The starting design is a nanobody that sits against an anti-sigma factor antagonist from Myxococcales.

Target sequence: MDVQFEQNGGALVVTPRFKRLDAQAAATFRTAVGERVSGARLVVVSLAQVTFIDSSGLAALISVLKRIPAGGQLRLAHANSSVLSLLTLTRLDKVLPSFDTVDKALAG

Starting nanobody: QVQLQESGGGLVQPGGSLRLSCAASGSLVRIFRMGWYRQPPGKQREWVATIDDDGSIAYADSVKGRFAISRDNAKNTVYLQMNDLKPEDTAVYYCNALTQDGTSWGQGTQVTVSS

Residues are numbered sequentially along each chain, not by an antibody scheme. All structures and shifts in binding described here come from computation, not experiment.

The nanobody covers a patch of helix and loop. In CDR1, F32 rests against the target's I62, K66 and L92, while R33 hydrogen-bonds to the backbone of K66 and I68. D53 in CDR2 forms a salt bridge with K66. In CDR3, L98 lies against the target's L65 and K66, and Q100 hydrogen-bonds to the backbone of T90, R91 and V95. Framework residues Y37 and W105 meet the target's A70, with Y37 also bonding to its backbone. Each variant is built on the running best and compared with it.

The first variant, V29→A in CDR1, is predicted to be harmless. Valine only grazes the target's R91, and alanine makes no lasting contact, so little seems to be at stake. The starting design remains the running best.

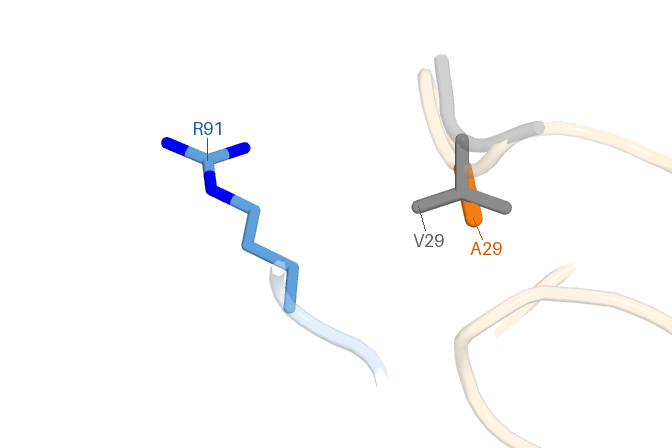
V29→A beside target R91, with the old side chain gray, the new one orange and target residues blue. Each close-up shows one of several predicted models, with close polar atoms joined by dashes; the description keeps to bonds found in a majority of the models.

With R33→W in CDR1 and L98→M in CDR3, the modelled interface deteriorates sharply. Tryptophan trades arginine's backbone hydrogen bonds for contact with the target's I62, L65, K66 and V95, and methionine meets V95 instead of L65 and K66. The nanobody shifts, drawing its F32 away from I62 and K66. New nonpolar contact apparently cannot replace the original arrangement, though either change could be responsible.

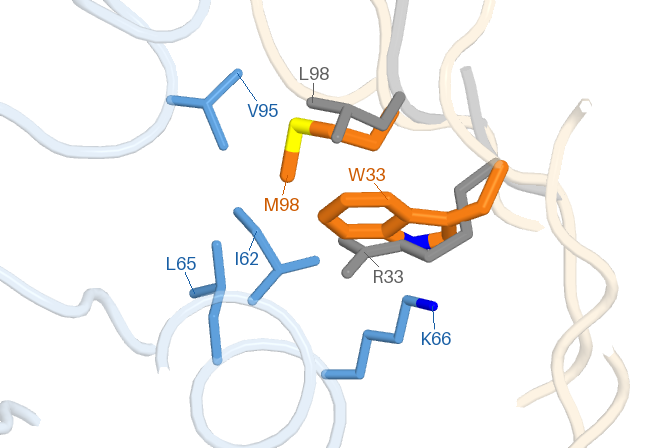
R33→W and L98→M with target I62, L65, K66 and V95.

Pairing L98→I with D101→N in CDR3 sends computed binding far down. The nanobody can no longer be placed reliably, so its new contacts are unknown. Isoleucine branches closer to the backbone than leucine and may fit the target's L65 and K66 less well, but the pair also removes a negative charge near R91 and K94.

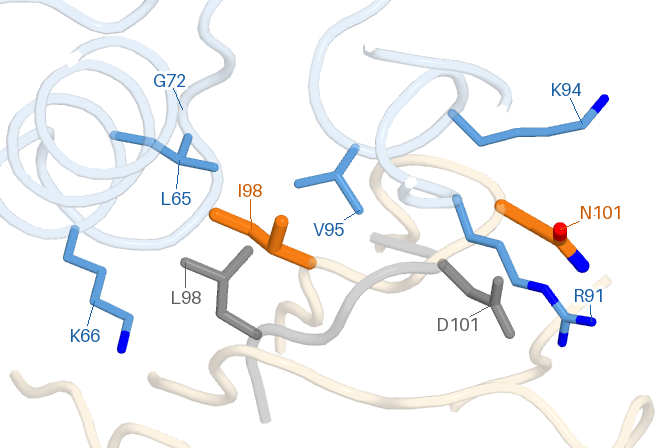
L98→I and D101→N with target L65, K66, R91 and K94.

G102→N, also in CDR3, is predicted to be very harmful. Glycine brushes the target's V95, whereas asparagine ends up near I62 in a different binding orientation. The loop may need glycine's small size or its freedom to adopt unusual backbone angles.

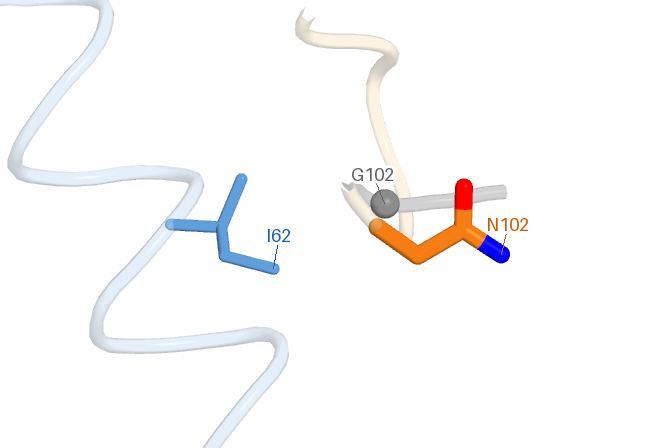
G102→N with target I62.

The modelled interface deteriorates badly with F32→L in CDR1. Phenylalanine spans the target's I62, K66 and L92, while the leucine variant finds no dependable placement. Both residues are hydrophobic, which suggests that the ring's breadth and flat shape matter.

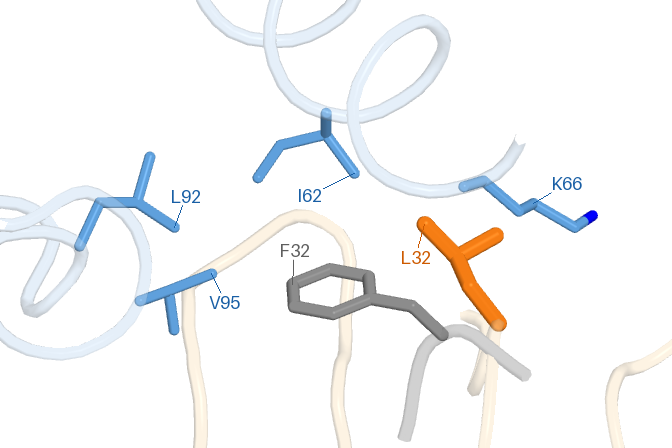
F32→L with target I62, K66, L92 and V95.

Next door, R33→Y makes computed binding go down steeply, and the arrangement of the complex becomes uncertain. Arginine's long, positive side chain suits exposed backbone carbonyl oxygens such as those of the target's K66 and I68. A stiff, neutral tyrosine probably cannot engage them in the same way.

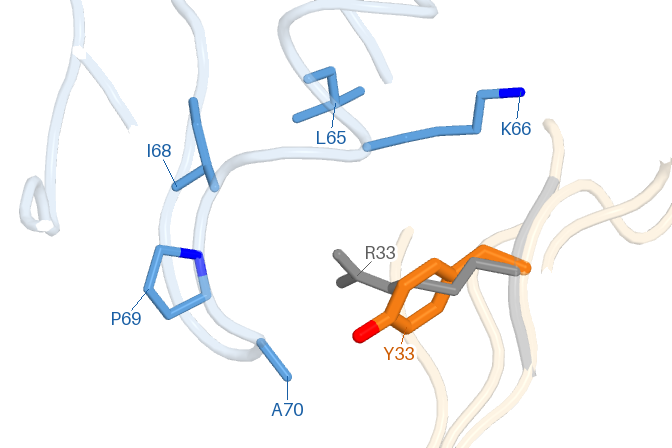
R33→Y with target L65, K66, I68 and A70.

With T103→E in CDR3, the modelled interface improves. Threonine has no persistent partner, but the longer glutamate lies against the target's A70 and hydrogen-bonds to the backbone of G71. This new hold on the loop seems to outweigh two lost hydrogen bonds, from the nanobody's Y37 to A70 and from its Q100 to R91. The variant becomes the running best.

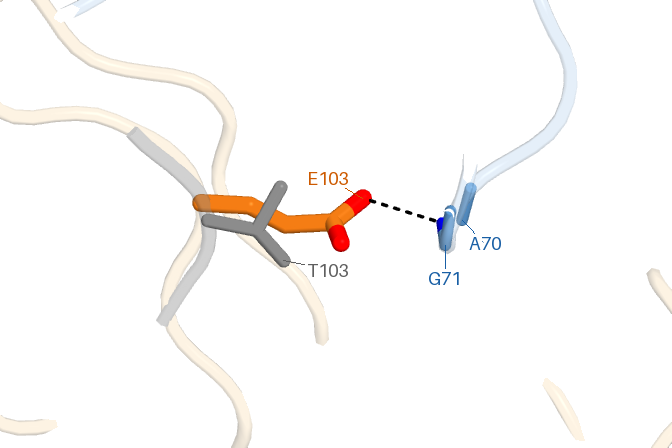
T103→E with target A70 and G71.

D101→E in CDR3 leaves computed binding about level. Both acids only skim the target's K94, and although the nanobody's Q100 regains its bond to R91, no clear benefit follows. The change is not kept.

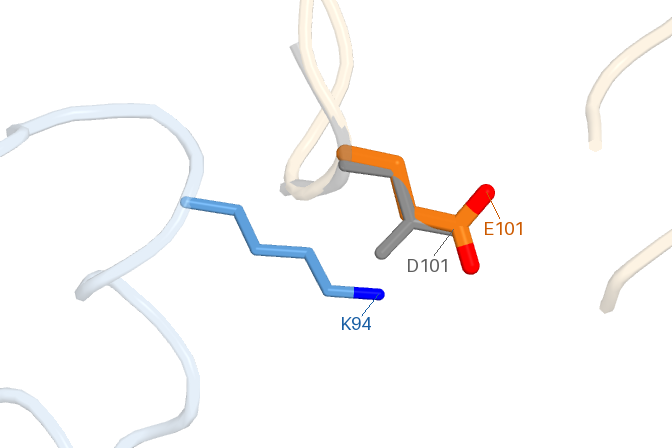
D101→E with target K94.

The CDR3 combination of L98→I and T99→N is predicted to be highly harmful. Leucine's seat on the target's L65 and K66 and threonine's light touch on V95 give way to a complex that cannot be modelled with confidence. L98→I has now appeared in two such pairs, which casts suspicion on it without isolating it.

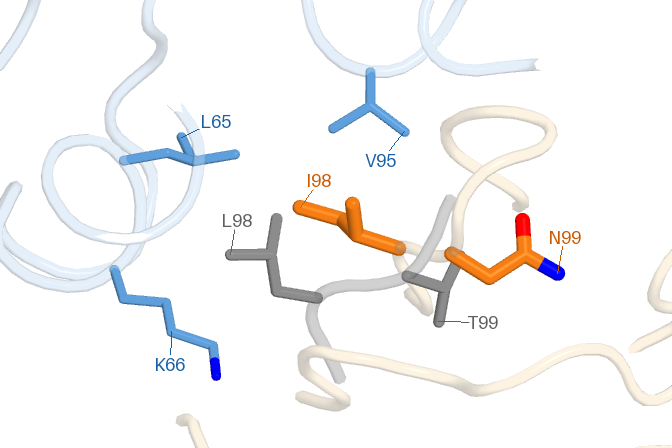
L98→I and T99→N with target L65, K66 and V95.

Computed binding drops heavily when L98→F accompanies D101→S. No trustworthy placement emerges. A ring may be too bulky for leucine's spot against the target's L65 and K66, although losing the acid near K94 could also contribute.

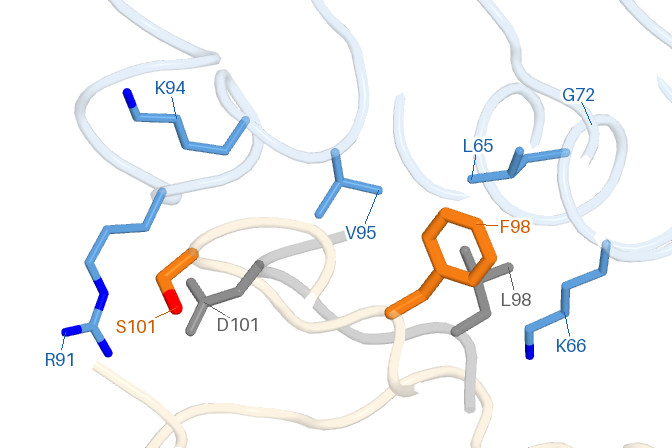
L98→F and D101→S with target L65, K66, R91 and K94.

Together, V29→A in CDR1 and T99→S in CDR3 are predicted to be helpful. Position 29 stays clear of the target, and serine grazes the target's V95 just as threonine did, so these contacts do not explain the gain. V29→A alone was neutral in the starting design, which hints at a role for serine, but T99→S is never tested by itself. Both changes enter the running best, joining E103.

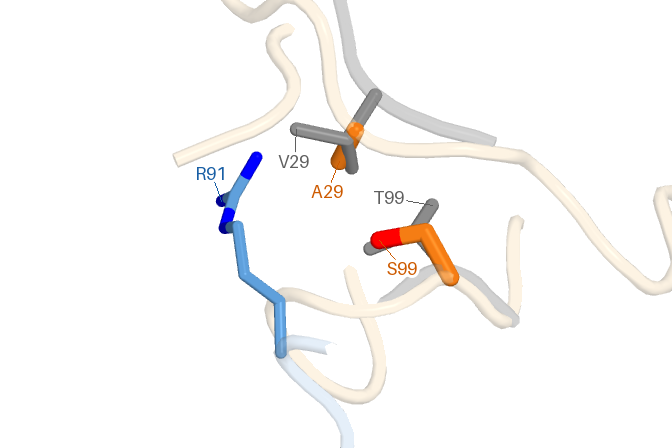
V29→A and T99→S with target R91.

At the new serine, S99→R makes the modelled interface deteriorate. Arginine also has only marginal contact with the target's V95. The nanobody's Q100 gains contacts with R91 and L92, but its D101 loses a salt bridge to R91 that is present in the running best. A large, positive side chain may unsettle this part of CDR3, and serine stays.

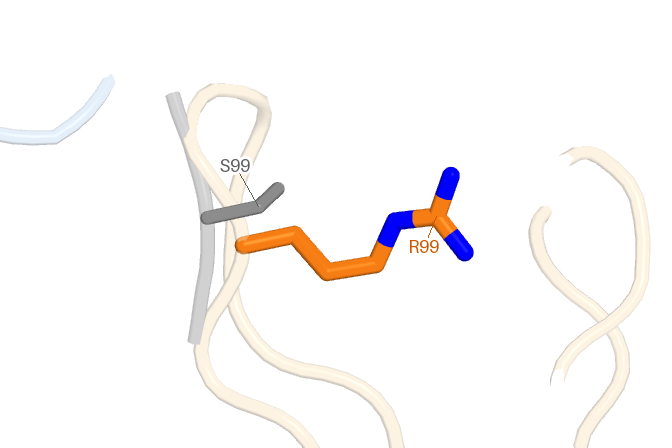
S99→R, with no target residue near enough to be drawn.

S56→D in CDR2, combined with D101→E, is predicted to be harmless. Neither residue at 56 engages the target. Glutamate gives up the salt bridge with the target's R91 and merely brushes K94, while the nanobody's D52 and D54 gain salt bridges with K66. Gains and losses may cancel, and the running best stands.

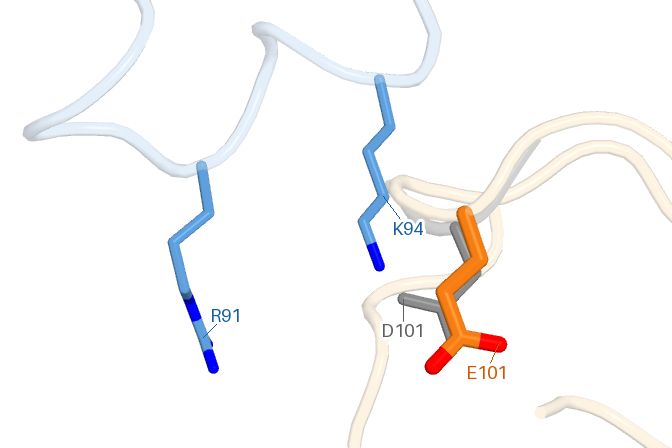
D101→E with target R91 and K94.

Computed binding holds roughly steady with R33→K. Lysine keeps the hydrogen bonds to the backbone of the target's K66 and I68 and also leans against K66, while the nanobody's L98 picks up V95. Set beside the tyrosine result, this suggests that the position needs a flexible, positive hydrogen-bond donor. With no clear gain, arginine is retained.

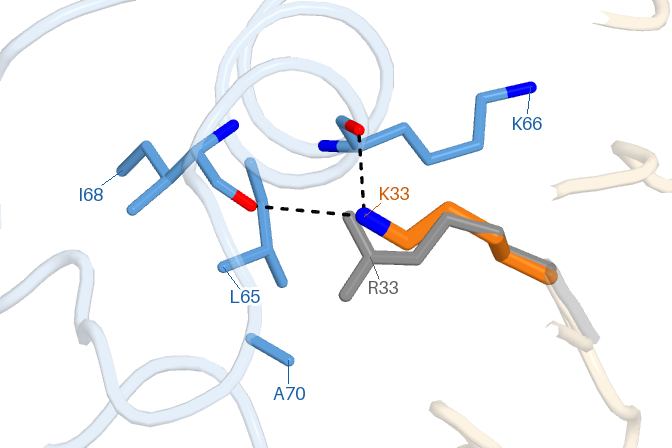
R33→K with target L65, K66, I68 and A70.

The modelled interface is essentially unchanged by L28→G in CDR1 plus S56→D in CDR2. Neither position holds the target before or after. The nanobody's D52 and D54 again form salt bridges with the target's K66, so extra charge pairs on that lysine do not guarantee stronger predicted binding. Neither change is kept.

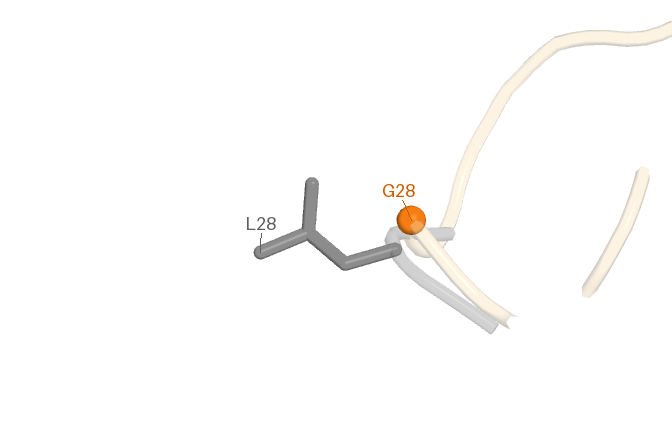
L28→G, with no target residue close enough to show.

R33→D with S99→V is predicted to do severe harm, leaving the nanobody without a credible position. Aspartate is short and negative, so it cannot donate arginine's hydrogen bonds to the target's K66 and I68. That is a plausible cause, but valine's effect near the target's V95 cannot be separated from it.

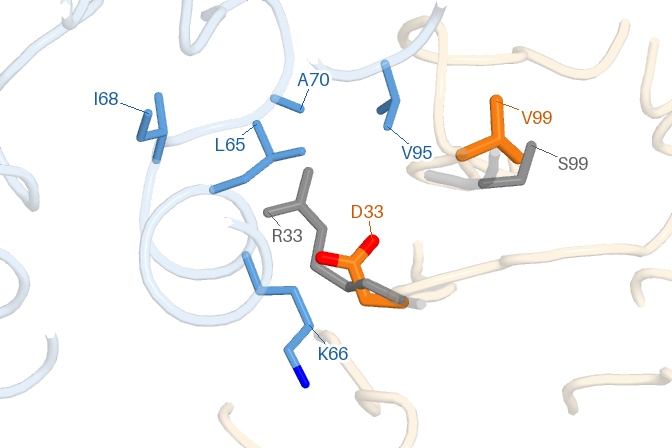
R33→D and S99→V with target K66, I68 and V95.

Computed binding goes down with D52→R in CDR2. Aspartate only just reaches the target's K66, whereas arginine lies along it and bonds to its backbone. Several other contacts appear too, but the nanobody's L98 loses K66, and the new positive charge sits close to the target's R67. Repulsion may outweigh the added contacts.

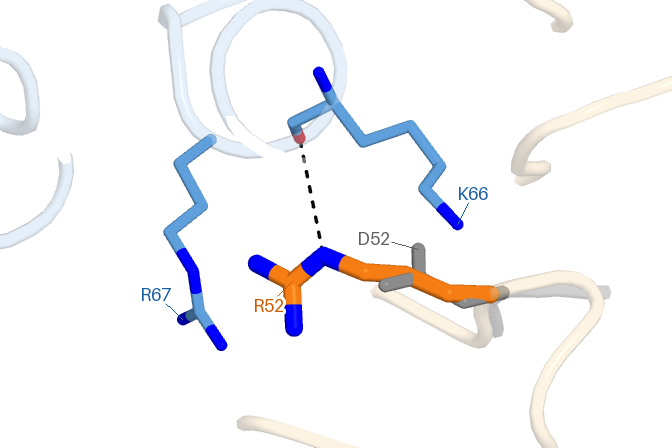
D52→R with target K66 and R67.

With R33→Y and the CDR3 change N96→F, the modelled interface deteriorates greatly, and no convincing complex forms. Before the changes, arginine bonds to the target's K66 and I68 and asparagine lightly touches A70. R33→Y was already very harmful alone in the predictions, so little can be learned about F96.

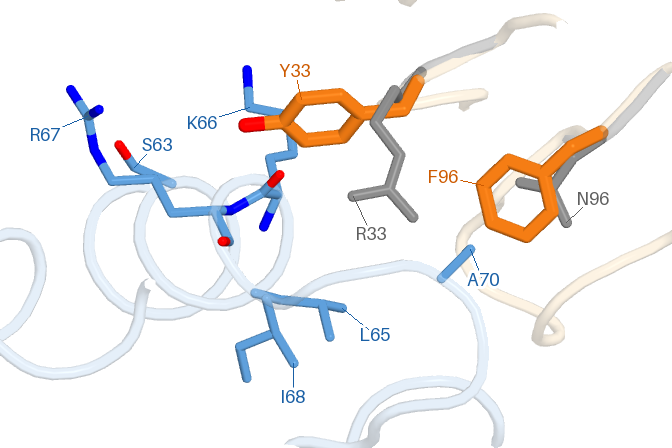
R33→Y and N96→F with target K66, I68 and A70.

The best design overall carries V29→A, T99→S and T103→E. Its computed binding is far above that of the start, and its interface is modelled with confidence.

Final nanobody: QVQLQESGGGLVQPGGSLRLSCAASGSLARIFRMGWYRQPPGKQREWVATIDDDGSIAYADSVKGRFAISRDNAKNTVYLQMNDLKPEDTAVYYCNALSQDGESWGQGTQVTVSS

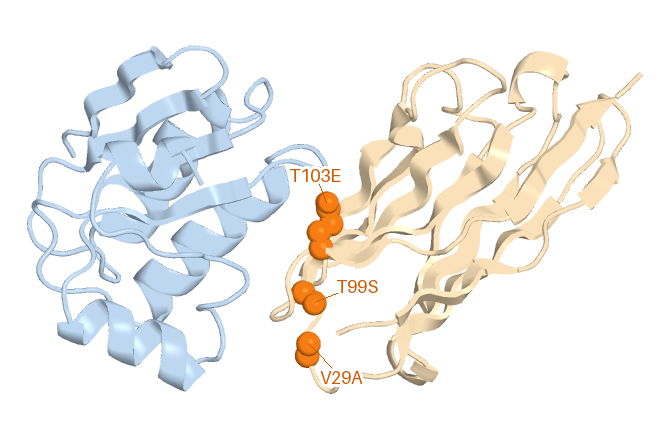
The final complex, with the target pale blue, the nanobody pale orange and the side chains that differ from the start as orange spheres.

The predictions favor a binder that preserves its core around the target's I62, L65, K66 and L92. That means an aromatic ring at binder position 32, arginine or lysine at 33 for the backbone of K66 and I68, and probably leucine at 98, although that position was only changed in pairs. The binder's D53, Q100, Y37 and W105 stay in contact throughout the step from starting to final design, but were never varied.

Around this core, the models favor glutamate at binder position 103 to reach the target's A70 and G71, glycine at 102 and a small residue such as serine at 99. Either acid is tolerated at 101, and the substitutions tried at 28, 29 and 56 appear to cost little. They argue against trading F32 for leucine, putting a ring or an acid at 33, and placing arginine at 99 or at 52, where it approaches the target's R67.